Fitting an antibody to ribosomal protein mL53

How do you cover a greasy patch of protein without smothering the charges around it? Hydrophobic side chains gain from being buried, while charged ones need water or a polar partner. Our site, on the large ribosomal subunit protein mL53 from Dictyostelium, has both kinds close together. The structures and outcomes here come from computation, so treat them as plausible predictions that no measurement has verified.

The target sequence: MREKLNLLAKLKSVVYKFDPLNPNTRSIRSFIPLTTCKRSRQLAPECSISFDLGPQNTSPVIDIKFVNGTEKSIKTDTLELMSIVESIELLKKSIRIEEIEKMKTTETTLQDILQPVNKKKDTGAKANR

The starting antibody Fv: VH: EVQLVESGGGLVQPGGSLRLSCAASEFSIANSELSWVRQAPGKGLEWVSVIDDDGNTHYADSVKGRFTISRDNSKNTLYLQMNSLRAEDTGVYYCARLFMRTLLYWGQGTLVTVSS VL: DIQMTQSPSSLSASVGDRVTITCQASQDIDLNLNWYQQKPGKAPKLLIFDADLMLTGVPSRFSASGSGTDFTFTISSLQPEDIATYYCHQSYSDPQTFGQGTRLEIK

Folding the sequences together gives this model.
Amino acid sequence: MREKLNLLAKLKSVVYKFDPLNPNTRSIRSFIPLTTCKRSRQLAPECSISFDLGPQNTSPVIDIKFVNGTEKSIKTDTLELMSIVESIELLKKSIRIEEIEKMKTTETTLQDILQPVNKKKDTGAKANR
Amino acid sequence: EVQLVESGGGLVQPGGSLRLSCAASEFSIANSELSWVRQAPGKGLEWVSVIDDDGNTHYADSVKGRFTISRDNSKNTLYLQMNSLRAEDTGVYYCARLFMRTLLYWGQGTLVTVSS
Amino acid sequence: DIQMTQSPSSLSASVGDRVTITCQASQDIDLNLNWYQQKPGKAPKLLIFDADLMLTGVPSRFSASGSGTDFTFTISSLQPEDIATYYCHQSYSDPQTFGQGTRLEIK
């Protein structure tokens, strides 16, 4: 039984901060559906997702709180979609390595990180017309 | 702050025509999904029409064939051409900009009254 | 077209009460259900989209849930400023459609 990547795994909260009218939001807009689709929410029902939208957010940012309390802010205006994904998954790996350093246990394989969620990139109005 | 300002409402007789305008500021309508929503006095919201960022248009059945949504990118303005108006078209018409297919930014509306 | 049936059409409750509004779609719309608040003489305001995604600045007493055909909007402890008409709205397919609204009043 193969498990697809769940970006909300190990996350306590995600806050998307951006100005919807700013053209520098292409990457954050492409990333959002990977976390807000029905499958992702069902697999991580304890993870809260919220949106801070407005002109005060001149740089698009993803604020992430991990289940261990670690917090990360990812500026997305210069990142490609896969760089955002890689940043989050590397932080999960780093947190797991910290926990494992007390026990010296093996890390998650790179293969799991490189298999994106199938057919769930649709963000928009054209999907159901 | 985003502003959508509707204009062109007024009193018109049944069978008449009216063109509503929605002037946008602080964003370009060329890359936007925009919609008209109306509300009859004391009644609920009714979705009227949408134009997407590719220029594709869709209409509610109640207005199809009578109303035409369009935009003029050089004037940064959305339009609703309303022909063959009926009494049931009376209401406040809102212009809205969509985010993830939801109506995030709204104008304050313009009143259309269709009456003899 | 997708019909949205919203219940109740009007509701009177006391400050501090838990208020529940439901919305039923005539077909499966997945998570594509949104909630708006409209105060008299004002344009509607988006509160919650895609079933349960919250805008920051919306008070934490507001929540929503559901998927498929059955959706719920809840105010956990009603406040005087929550007097408004509330609408559900499906954004799954065009033509997009609204519920008929729920007028909420304080006793």

Numbering is sequential along each chain, with no antibody scheme applied. Binder residues are marked heavy or light, and CDRs are the antibody's binding loops. Each round modifies the reference, the best design so far, which changes only when a variant beats it.

Problem: In round 1, does L to I at light position 53 make the binder less effective?

Solution: No, it is predicted to be about equally effective, so the reference stays. Both isomers at this CDR-L2 position nestle against target T36, R41, I49 and F51. Heavy M100 gains contact with target F51, to no evident benefit.

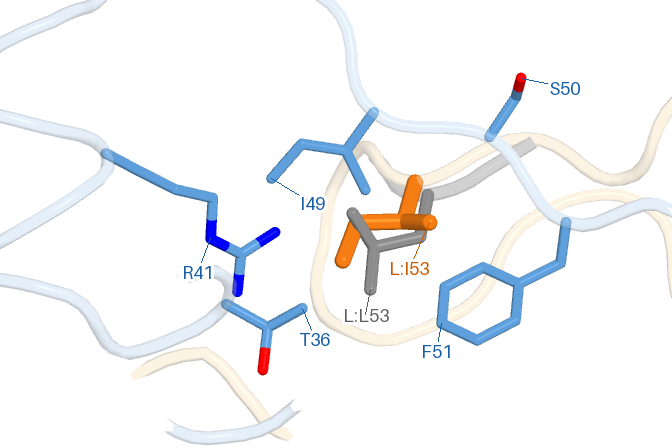
Light L to I at position 53 near target T36, R41, I49 and F51, with the old side chain gray, the new one orange and the target blue. The close-ups each come from a single predicted structure, whose polar contacts are dashed; the text counts only contacts that most of the models share.

Problem: Is round 2, A to V at light position 51, a downgrade from the reference?

Solution: No, it is essentially a lateral move in the model, and is not kept. Neither side chain at this CDR-L2 position touches the target steadily, which may be why the extra bulk matters little. Elsewhere, light D30 forms a salt bridge with target K38.

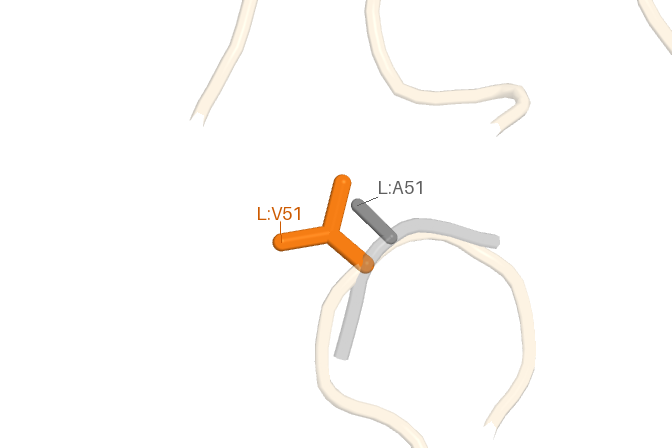
Light A to V at position 51, with no target residue close enough to draw.

Problem: Tighter or looser binding in round 3, after F to S at heavy position 27 and L to I at light position 53?

Solution: Tighter, by prediction, and both replacements enter the reference. Heavy S27 in CDR-H1 touches target L21 just as the phenylalanine does, and light I53 keeps the leucine's partners. New contacts join heavy M100 to target F51, heavy L104 to target L53, and light D30 to target K38. Since the isoleucine alone is neutral, the serine or the pairing is the likely cause.

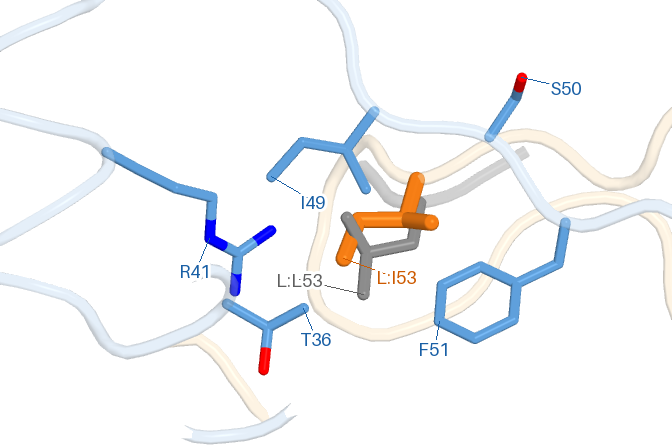
Light L to I at position 53 among target T36, R41, I49 and F51.

Problem: Does round 4, D to L at light position 52, improve on the reference?

Solution: No, predicted binding declines sharply. The CDR-L2 aspartate makes a salt bridge with target R41, whereas leucine merely leans against it. The arginine's charged tip probably needs a polar partner here.

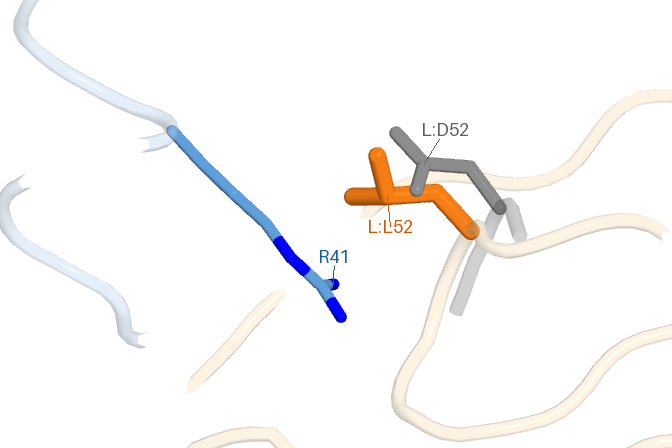
Light D to L at position 52 beside target R41.

Problem: Round 5 makes three light replacements: D to N at position 52, M to F at position 54 and T to R at position 56. Is the binder less effective?

Solution: No, it is predicted to be more effective, and all three are carried forward. In CDR-L2, light N52 trades the salt bridge to target R41 for a hydrogen bond, staying polar. Light F54 and R56 preserve the backbone-to-backbone hydrogen bonds with target F51, and the arginine adds a salt bridge to target D52. That charge pair is an appealing explanation, but this round cannot divide the credit.

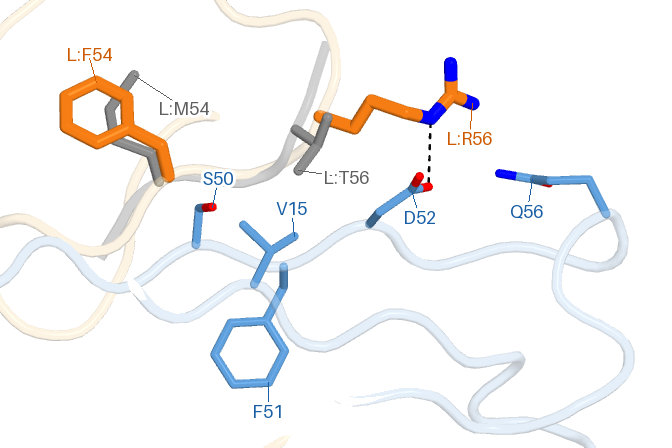
Light T to R at position 56 and M to F at position 54, near target S50, F51 and D52.

Problem: Should round 6, L to K at light position 55, count as a downgrade?

Solution: Yes, a large one in the model. The CDR-L2 leucine rests on target F51 and L53, while lysine only grazes F51. Light L31 also loses target R41, though heavy F99 reaches target R29. A charged side chain seems poorly suited to this greasy patch.

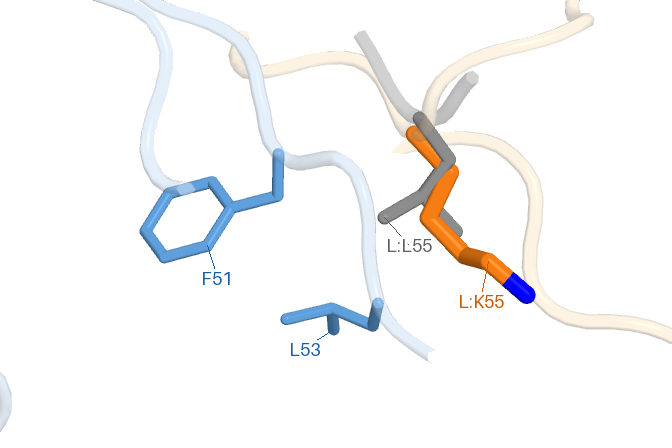
Light L to K at position 55 beside target F51 and L53.

Problem: Tighter or looser in round 7, after S to F at heavy position 27, I to N at light position 53 and F to M at light position 54?

Solution: Much looser, the prediction says. The model cannot place this variant reliably, so its contacts are unknown. Polar asparagine may sit badly where light I53 meets target I49 and F51, but the two accompanying reversions could also be responsible.

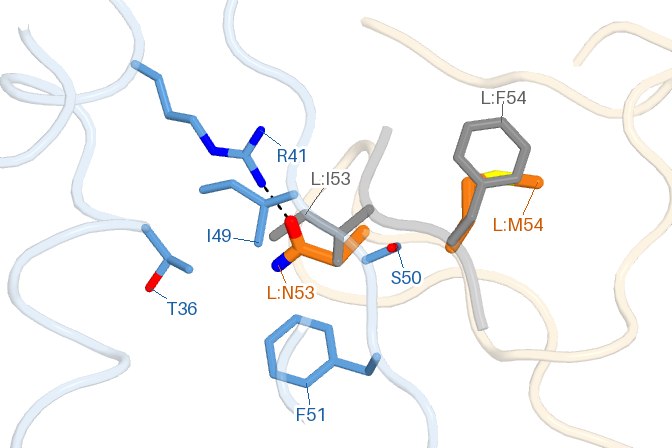
Light I to N at position 53 and F to M at position 54, near target T36, R41, I49 and F51.

Problem: Does binding improve in round 8, with F to Y at heavy position 99, D to L at light position 30 and F to L at light position 49?

Solution: No, predicted binding falls steeply, and no dependable binding geometry emerges. In the reference, heavy F99 in CDR-H3 lies among target F18, P20, F51 and L53. Light D30 in CDR-L1 pairs with target K38, and light F49 in the framework touches target F51. A buried hydroxyl, a missing charge or a lost ring could each do harm.

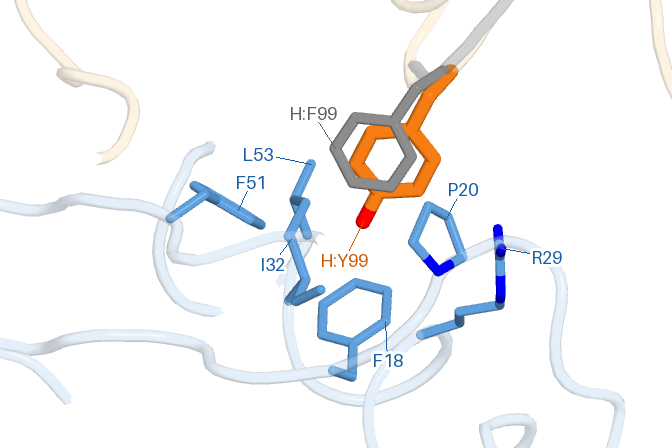
Heavy F to Y at position 99, laid onto the earlier design's pose near target F18, P20, F51 and L53.

Problem: Round 9 combines M to E at heavy position 100, F to L at light position 49 and D to E at light position 50. Is the binder less effective?

Solution: Yes, it is predicted to be less effective. Heavy M100 in CDR-H3 covers target I32 and F51, but glutamate gives up both and just brushes target R29. Light L49 still touches target F51, and light E50 keeps its backbone hydrogen bond to target R41 while adding a hydrogen bond to target T36. The lost hydrophobic cover is a suspect, though it is not tested alone.

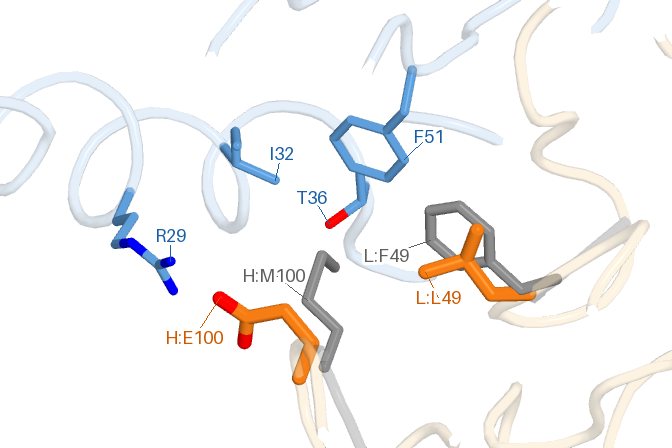
Heavy M to E at position 100 and light F to L at position 49, near target R29, I32, T36 and F51.

Problem: Is round 10, D to Y at light position 50, a downgrade?

Solution: Yes, a predicted downgrade. This CDR-L2 position keeps its backbone hydrogen bond to target R41 and gains contact with target T36, but light L31 loses its hold on R41. A compact acidic residue may fit better beside the arginine than a bulky ring.

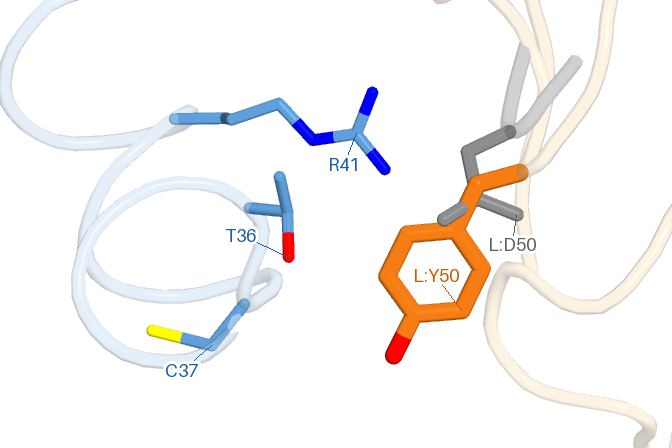
Light D to Y at position 50 near target T36, C37 and R41.

Problem: Tighter or looser in round 11, after F to M at light position 54?

Solution: Looser, according to the model. Undoing this one replacement suggests that the phenylalanine contributes to the gain in round 5. Both residues make the same backbone hydrogen bond with target F51, so the contacts do not explain the difference.

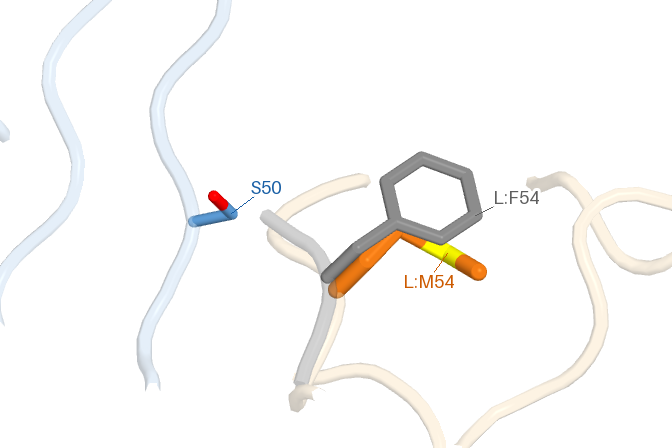
Light F to M at position 54 beside target S50.

Problem: Does round 12, S to F at heavy position 27, improve on the reference?

Solution: No, predicted binding declines, supporting the serine's role in round 3. Either side chain touches target L21, so the reason is unclear. A larger hydrophobic residue is not automatically better beside a leucine.

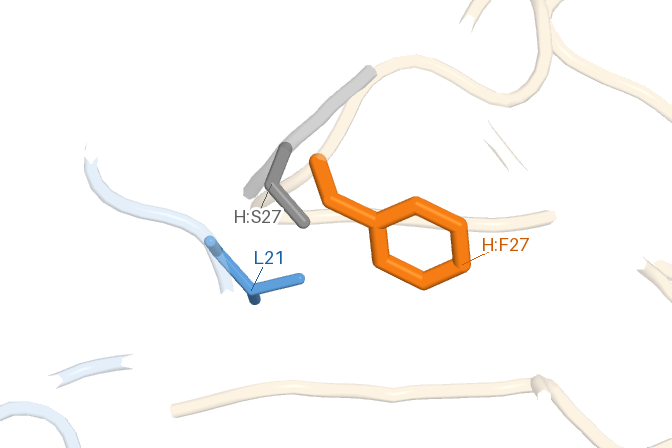
Heavy S to F at position 27 beside target L21.

Problem: In round 13, does F to L at heavy position 99 make the binder less effective?

Solution: Yes, far less effective in the prediction. Leucine retains target F18 and P20 but no longer reaches target F51 and L53, and a new contact between heavy L104 and target P20 does not compensate. The phenyl ring appears to span a patch too broad for leucine.

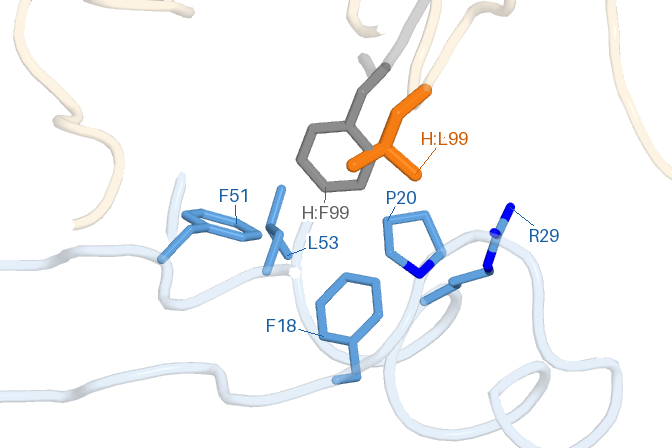
Heavy F to L at position 99 among target F18, P20, F51 and L53.

Problem: Should we call round 14, N to W at light position 52, a downgrade?

Solution: Yes, a severe predicted one. Tryptophan lies against target R41 and I49 but forfeits the hydrogen bond to R41. Light D50 and I53 also lose their contacts with that arginine, and light D30 loses its salt bridge to target K38. Together with round 4, this suggests that the position needs a small polar side chain.

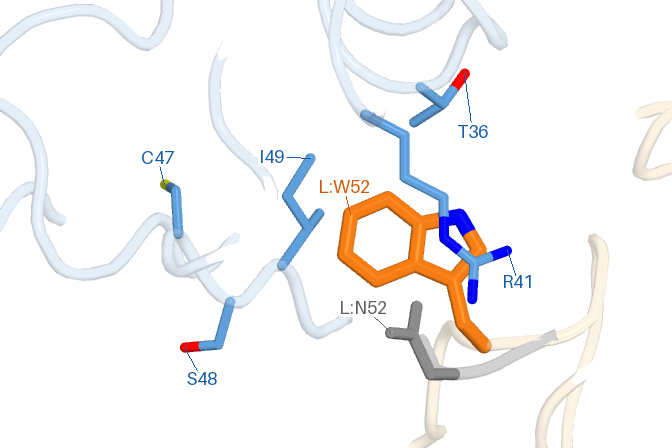
Light N to W at position 52 near target T36, R41 and I49.

Problem: Tighter or looser in round 15, after N to H at light position 32?

Solution: Tighter, in the model, and the histidine joins the reference. Neither residue at this CDR-L1 position contacts the target steadily, and the salt bridge from light D30 to target K38 actually disappears. The contacts leave the gain unexplained.

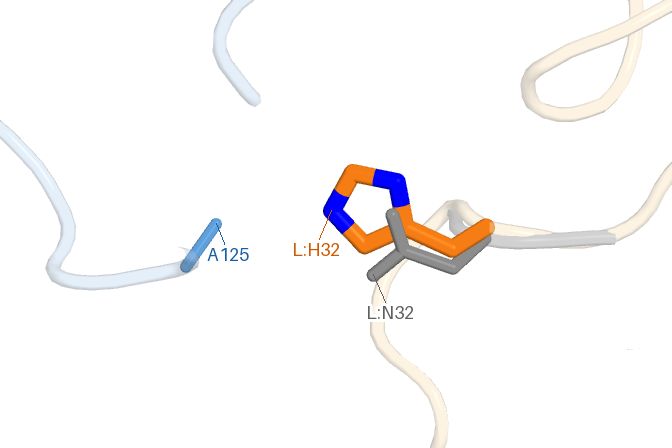
Light N to H at position 32 near target A125, with the old binder laid onto the new pose.

Problem: Does binding improve in round 16, with D to Y at light position 50, L to P at light position 55 and Y to G at light position 92?

Solution: No, predicted binding drops heavily, and the binder's placement becomes uncertain. The tyrosine at light position 50 is already unfavorable alone. Proline could distort CDR-L2 where light L55 meets target L53, and glycine removes the CDR-L3 side chain that touches and hydrogen-bonds to target N128. Their shares of the loss are unknown.

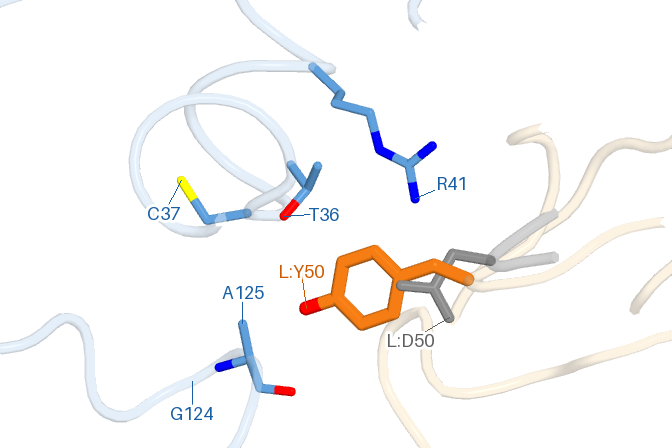
Light D to Y at position 50 near target T36, C37 and R41.

Problem: In round 17, does L to M at heavy position 104 make the binder less effective?

Solution: Yes, it is predicted to be much less effective. Both CDR-H3 side chains touch target L53, so the contacts give no explanation. Perhaps branched leucine fits more snugly than flexible methionine.

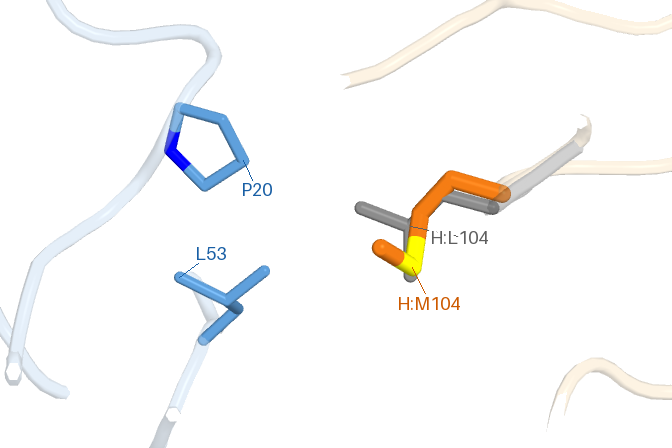
Heavy L to M at position 104 near target P20 and L53.

The best design overall is the reference from round 15, with a confidently modelled interface and far better predicted binding than the start. It carries F to S at heavy position 27 and, in the light chain, N to H at 32, D to N at 52, L to I at 53, M to F at 54 and T to R at 56.

Its sequence: VH: EVQLVESGGGLVQPGGSLRLSCAASESSIANSELSWVRQAPGKGLEWVSVIDDDGNTHYADSVKGRFTISRDNSKNTLYLQMNSLRAEDTGVYYCARLFMRTLLYWGQGTLVTVSS VL: DIQMTQSPSSLSASVGDRVTITCQASQDIDLHLNWYQQKPGKAPKLLIFDANIFLRGVPSRFSASGSGTDFTFTISSLQPEDIATYYCHQSYSDPQTFGQGTRLEIK

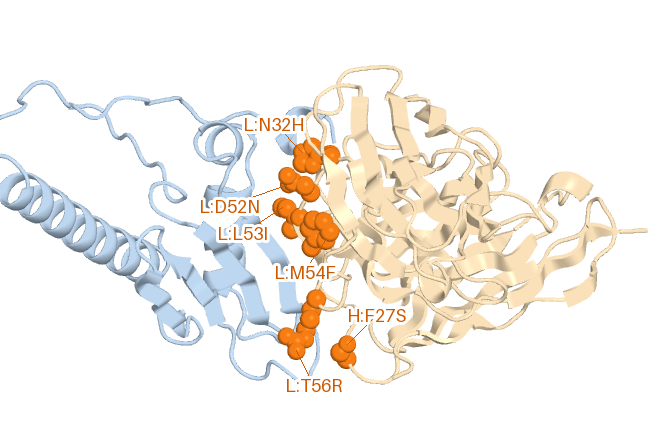
The final complex, with the target pale blue, the binder pale orange and the side chains that differ from the start as orange spheres.

What does this target want? The predictions favor well-fitted hydrophobic cover over target F18, P20, F51 and L53: phenylalanine at heavy 99, and leucine at heavy 104 and light 55. The best design also keeps methionine at heavy 100 against target I32 and F51, and isoleucine at light 53, where leucine does about as well in the starting design. Light 54 and 56 pair their backbones with target F51, with phenylalanine preferred at the first and arginine, tested only in combination, meeting target D52 from the second.

Beside target R41, the predictions favor small polar residues, asparagine or aspartate at light 52 and aspartate at light 50. They also prefer serine at heavy 27 and histidine at light 32, for reasons the contacts do not reveal. They disfavor greasy or bulky replacements at light 50 and 52, charge in the hydrophobic patch, and even mild-looking swaps at heavy 99 and 104.